Researcher: The target is an immunoglobulin domain-containing protein from Porphyromonadaceae, possibly a single domain of it: MKKKILLIMMLFITLSGNYKEEVKAASSLVFMETLSSTATSGPPEFSIPPKDITVKEGAVTTITTQITGTYPIKVAVYHDGEFINKAPWVTITTNQNIVAIVIKDTKVEHAGVYEIKALNDYGLTSATCKLTVTEN

The starting binder is a nanobody, numbered sequentially along its chain: QVQLVESGGGLVQPGGSLRLSCAASGSISSFFAVGWYRQAPGEQRESVASMYKAGVTDYADSVKGRFTISRDNAKNTVALQMNSLKPEDTAVYYCHALRVVDDDFPNYWGQGTQVTVSS

Modelled complex:
């Protein structure tokens, strides 16, 4: 049943010329099945930990990580021990299980250790990475 | 401001039992984690037992099977039942709580209670 429906959907999309919607629909289906088949429950875990990065002064810095666990997952970010989620020089976004830390205009004082803590009803975990800033 | 007050420490013989209790000034059901840490002289403070909001518990390997953490929401307390005590369990025991405040994860600590297991 599912295989026949999927084949009919793909054929219909191709014949109608909706290639963009076919790619979007297929991507959504794979994403939904991946979430279902790999549904993660329990404490937060870093499936892709943050990595050390070197950037030039004035460049954009982006630190990314991927966290699994039972939603909702709360995230706190620290720079050299100081909580920075609300700092004006950084933007922290969470889209599903991806966390991005963005510094649009990287300064030498932004160098140091970044710690990401993740918390849900089941546990707490953290990971760190180092930002190195080279002067222009 | 959250205040945590421990009780139940004391002197006990090896193989004995003690029950520690921690009373909180705020609702204990609002904490994301509650637990117990200990610190022996000259050592770093280490986690002993933790309970998270969903009731999941985590224990240090050295205390598994001997210590049990529990929570009483009606009494607003957290307890640590310590059985089969060993001299190595001698330490100051601290109640610990974790909240989420404005996206930060502040920790709260009690003043500590001494547990001494005499050989």

Modeller: Every structure and every effect on binding discussed here is computed, not measured.

Researcher: What does K53R, in the binder's CDR2, do in the first round?

Modeller: It ranks better than the start and becomes the best design so far. Lys53 already rests against the target's Asp121, with a hydrogen bond between their backbones. Arg53 keeps both contacts and adds a salt bridge, probably because its broad guanidinium group meets the carboxylate more easily.

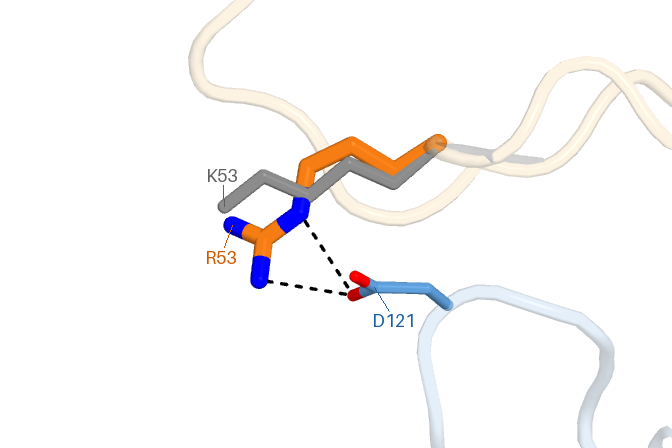
K53R beside the target's Asp121, with the old side chain gray, the new one orange and the target blue. These views use one predicted model apiece and draw its polar contacts as dashes; only those that persist from model to model count as bonds in the text.

Researcher: With Arg53 in place, how does D102E in CDR3 fare?

Modeller: It scores below the best design so far and is dropped. Asp102 only grazes the target's Phe83 and Lys86, and the longer glutamate brushes Phe83 alone. So faint a change hardly explains the decline.

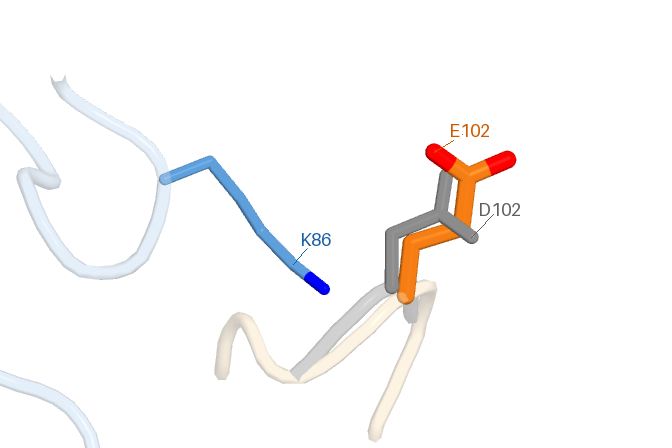
D102E with the target's Lys86.

Researcher: And D103S, next door?

Modeller: The ranking is about level, so Asp103 stays. The aspartate forms a salt bridge with the target's Lys86, whereas the small, neutral serine just skims Val75, Ala76, Phe83 and Asn85. That bridge appears to be dispensable.

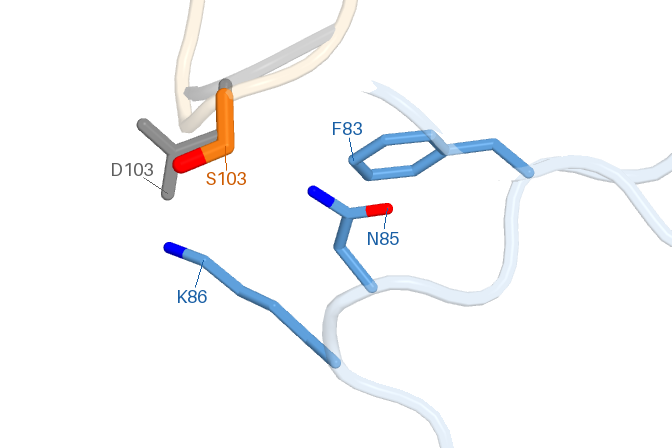
D103S with the target's Phe83, Asn85 and Lys86.

Researcher: What about D103M?

Modeller: Predicted binding hardly moves, and the mutation is not kept. Met103 gives up the salt bridge and lies against the target's Asn85. Meanwhile the binder's Asp102 pairs with Lys86, which may compensate.

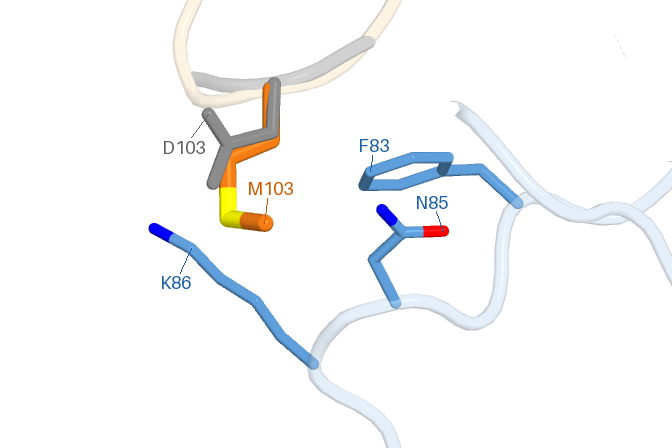
D103M with the target's Phe83, Asn85 and Lys86.

Researcher: What happens with F32L in CDR1?

Modeller: It ranks far worse, so Phe32 remains. The phenyl ring sits against the target's Lys74 and Leu119, while leucine reaches only Leu119. A flat ring may cover this patch better than a branched side chain, though the lost contact alone need not account for so large a drop.

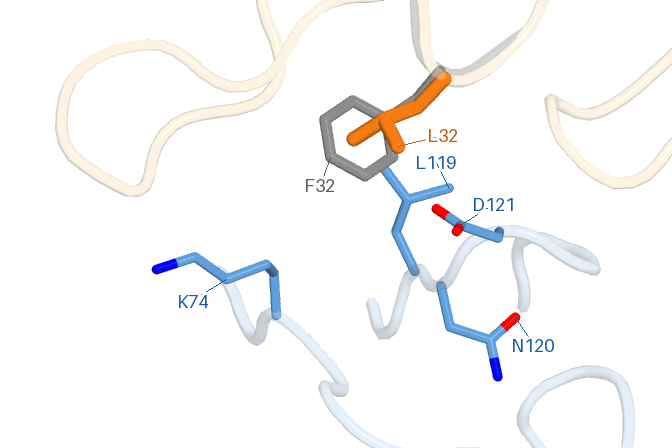
F32L with the target's Lys74, Leu119, Asn120 and Asp121.

Researcher: Back in CDR3, how does D103E compare?

Modeller: It is predicted to improve binding, and joins Arg53 in the best design so far. In place of the aspartate's salt bridge, Glu103 hydrogen-bonds to the target's Asn85 and leans on Lys86. Serine and methionine bring no gain here, so the benefit plausibly comes from combining reach with a good hydrogen-bond acceptor.

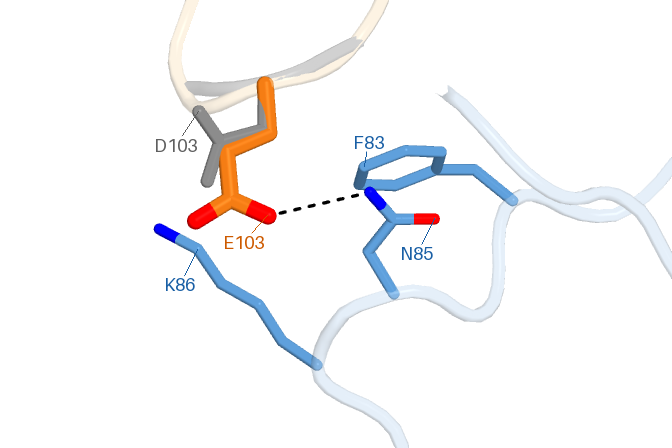
D103E with the target's Phe83, Asn85 and Lys86.

Researcher: What comes of Y52P in CDR2?

Modeller: It scores far below the best design so far and is discarded. Tyr52 lies against the target's Tyr122 and Gly123, but with proline the complex cannot be placed reliably. Proline removes the aromatic ring and constrains the backbone just before the residues that hold Asp121, and either change could be responsible.

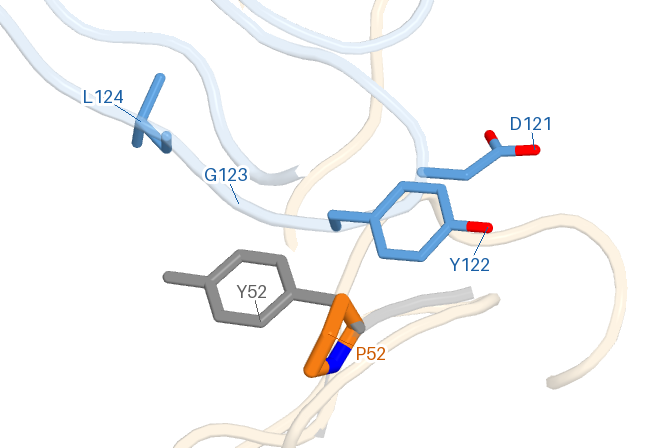
Y52P laid onto the earlier design's pose, with the target's Asp121, Tyr122, Gly123 and Leu124.

Researcher: And F105Y in CDR3?

Modeller: It is predicted to impair binding severely, so Phe105 stays. The phenyl ring nestles among the target's Lys74, Val75, Ala76, Lys117, Leu119 and Leu124, where the lysines' hydrocarbon stems can serve as nonpolar surface. The tyrosine variant has no dependable binding arrangement. Its hydroxyl presumably lacks room or a polar partner.

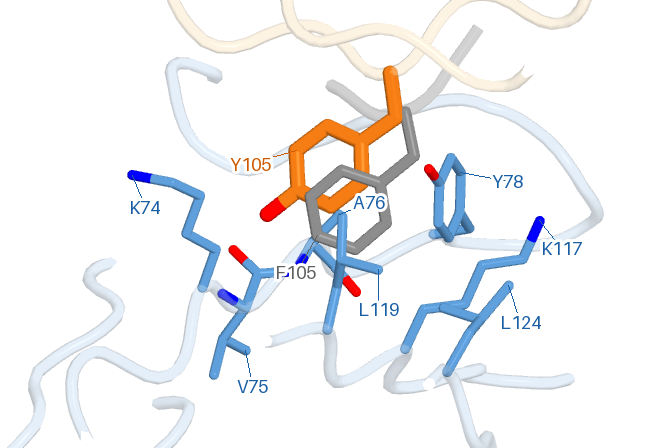
F105Y laid onto the earlier design's pose, with the target's Lys74, Val75, Ala76, Tyr78, Lys117, Leu119 and Leu124.

Researcher: How does F105S do?

Modeller: It ranks far worse and is set aside. Serine makes no lasting contact where the ring sat, and the binder shifts on the target. The binder's Glu103 loses Asn85 and Lys86, and its Asp104 loses a hydrogen bond to the target's Tyr78. This suggests that Phe105 anchors the surrounding loop.

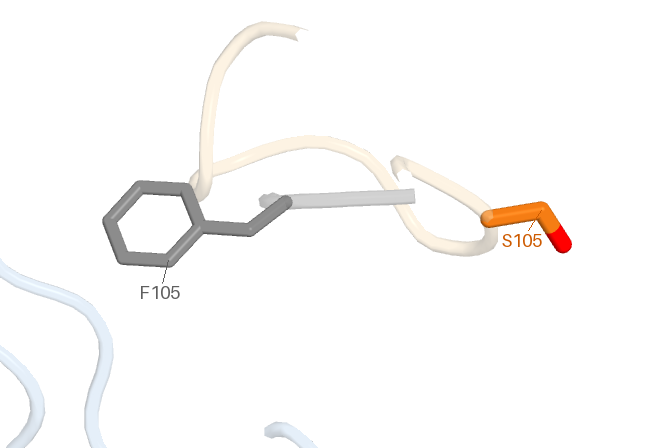
F105S, with the old binder laid onto the new pose and no target residue close enough to draw.

Researcher: What does P106I do, one residue along?

Modeller: It scores above the best design so far and is carried forward with Arg53 and Glu103. Neither proline nor isoleucine touches the target consistently. The neighbouring Phe105, however, gains a backbone hydrogen bond to the target's Tyr78 and a contact with Ala118. Releasing proline's backbone constraint may let the loop settle more closely.

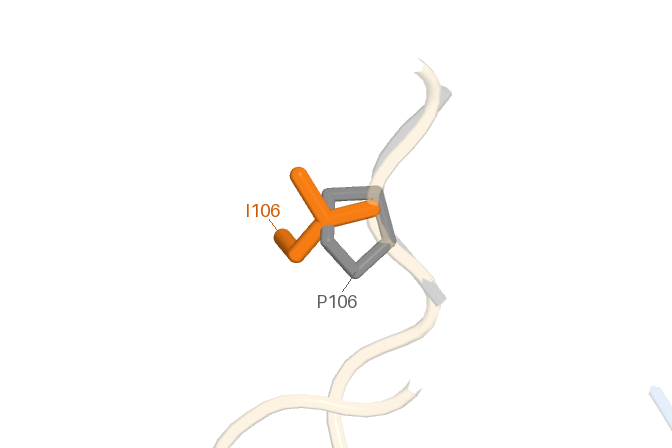
P106I, with no target residue close enough to draw.

Researcher: On that design, what is the effect of F105W?

Modeller: It ranks far worse and is not adopted. Tryptophan touches most of the same target residues but loses Ala118 and the backbone bond to Tyr78. The binder's Glu103 also lets go of Asn85, and its Asp104 of Tyr78 and Phe83. New contacts, from Asp104 to the target's Lys86 and from Tyr52 to its Leu119, do not make up for this. The larger ring probably pushes the loop out of position.

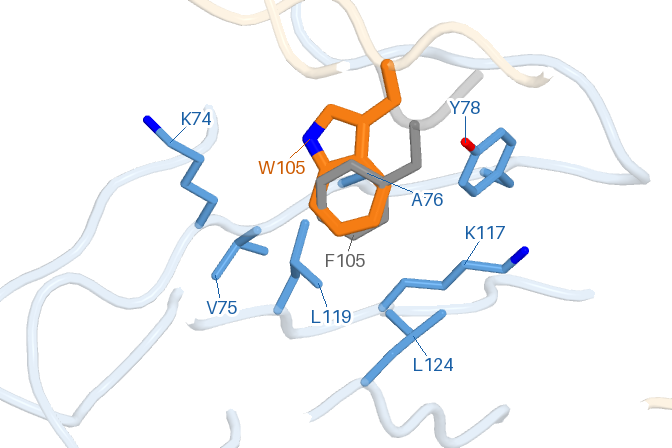
F105W with the target's Lys74, Val75, Ala76, Tyr78, Lys117, Leu119 and Leu124.

Researcher: Where does R53H land?

Modeller: It scores below the best design so far, so Arg53 is retained. Histidine keeps the backbone bond and the packing with the target's Asp121, but offers a hydrogen bond in place of the salt bridge. The binder's Leu98 also loses touch with the target's Leu119. Being shorter and mostly uncharged, histidine is likely a poorer partner for the carboxylate.

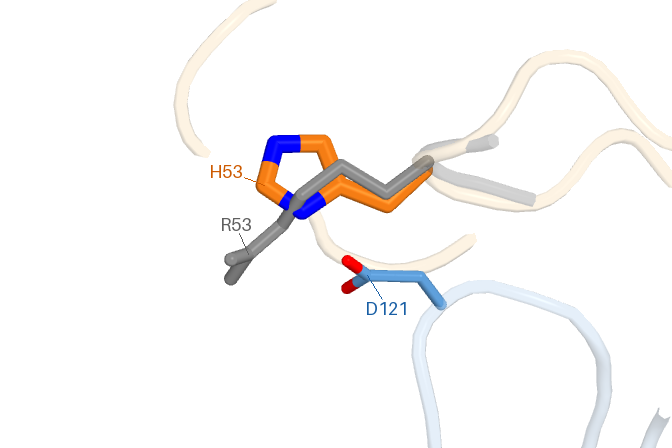
R53H beside the target's Asp121.

Researcher: And Y52I?

Modeller: It is predicted to impair binding sharply, and Tyr52 stays. Isoleucine touches the same target residues that tyrosine does at this stage, Tyr122, Gly123 and Leu124, yet the binder moves and Arg53 loses its whole hold on Asp121. The binder's framework residues Tyr37 and Gln44 now meet the target's Glu115 and Asp80, respectively. Taken with the proline result, this suggests that the ring helps seat CDR2.

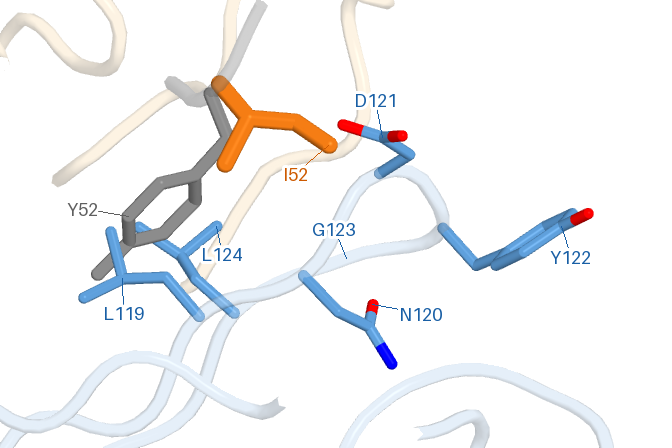
Y52I, with the old binder laid onto the new pose, beside the target's Leu119 through Leu124.

Researcher: What does F32Y give?

Modeller: It ranks about the same, and the best design so far is unchanged. Tyrosine preserves the contacts with the target's Lys74 and Leu119 and adds Asn120. There seems to be room for a hydroxyl here, but no clear reward.

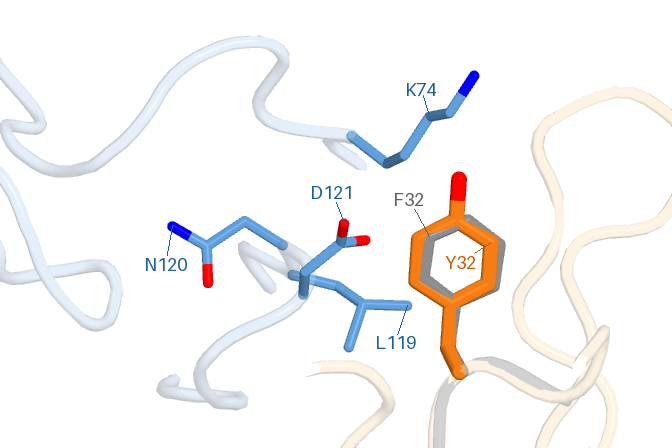
F32Y with the target's Lys74, Leu119, Asn120 and Asp121.

Researcher: And F32K?

Modeller: It scores level with the best design so far, which keeps Phe32. Lysine touches the target's Leu119 but not Lys74, while the binder's Tyr52 picks up Leu119. Leucine loses the same contact and fares far worse, albeit in an earlier design. Neither the ring nor the Lys74 contact looks essential, then, and the contacts leave leucine's penalty unexplained.

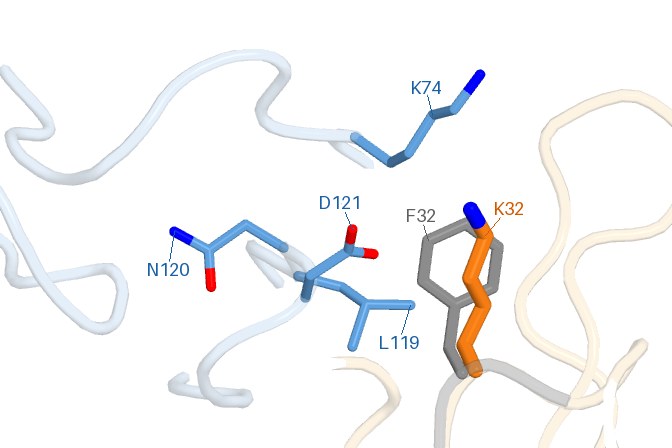
F32K with the target's Lys74, Leu119, Asn120 and Asp121.

Researcher: How about D102N?

Modeller: Predicted binding is essentially unchanged, and Asp102 stays. Asparagine grazes the target's Phe83 and Lys86 just as aspartate does. Since the longer glutamate ranks worse, size may matter more than charge at this position.

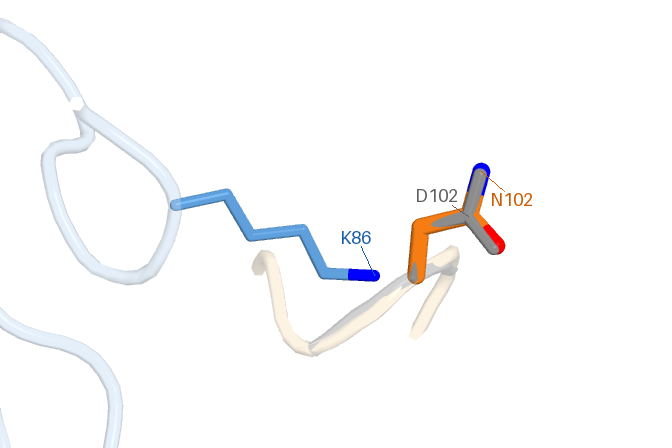
D102N with the target's Lys86.

Researcher: What is the outcome of F105D?

Modeller: It scores far below the best design so far and is rejected. Phe105's extensive packing and its backbone bond to the target's Tyr78 give way to a complex with no trustworthy placement. Despite the target's nearby Lys74 and Lys117, a short, charged side chain seems unable to stand in for the nonpolar ring.

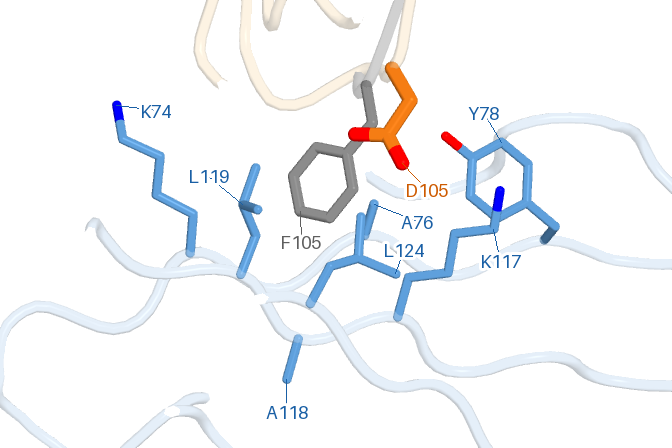
F105D laid onto the earlier design's pose, with the target's Lys74, Ala76, Tyr78, Lys117, Ala118, Leu119 and Leu124.

Researcher: Which design comes out best overall?

Modeller: The one carrying K53R+D103E+P106I, which ranks far better than the start and has a confidently predicted interface.

Its sequence is: QVQLVESGGGLVQPGGSLRLSCAASGSISSFFAVGWYRQAPGEQRESVASMYRAGVTDYADSVKGRFTISRDNAKNTVALQMNSLKPEDTAVYYCHALRVVDEDFINYWGQGTQVTVSS

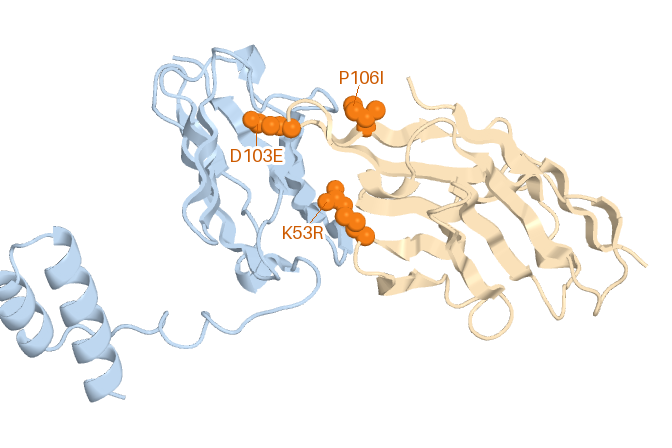
The final complex, with the target pale blue, the binder pale orange and the side chains that differ from the start as orange spheres.

Researcher: What does this target want from a binder?

Modeller: The predictions favor two aromatic anchors. The binder's Phe105 fits the strand surface around the target's Ala76, Leu119 and Leu124, and its Tyr52 lies along the target's Tyr122, Gly123 and Leu124.

Around those anchors, they favor arginine at binder position 53 to pair with the target's Asp121, glutamate at 103 to reach Asn85, and isoleucine over proline at 106, apparently for the loop's shape. The binder's Ala54 and Val56 against Tyr122, Leu98 against Leu119, Val100 against Lys74, and Asp104 against Tyr78 and Phe83 complete the modelled interface, though their preferences are untested. Binder position 32 accepts phenylalanine, tyrosine or lysine, and 102 accepts aspartate or asparagine.

The predictions argue most strongly against tyrosine, tryptophan, serine or aspartate at 105, proline or isoleucine at 52, and leucine at 32. Histidine at 53 and glutamate at 102 carry smaller predicted costs, but are also best avoided.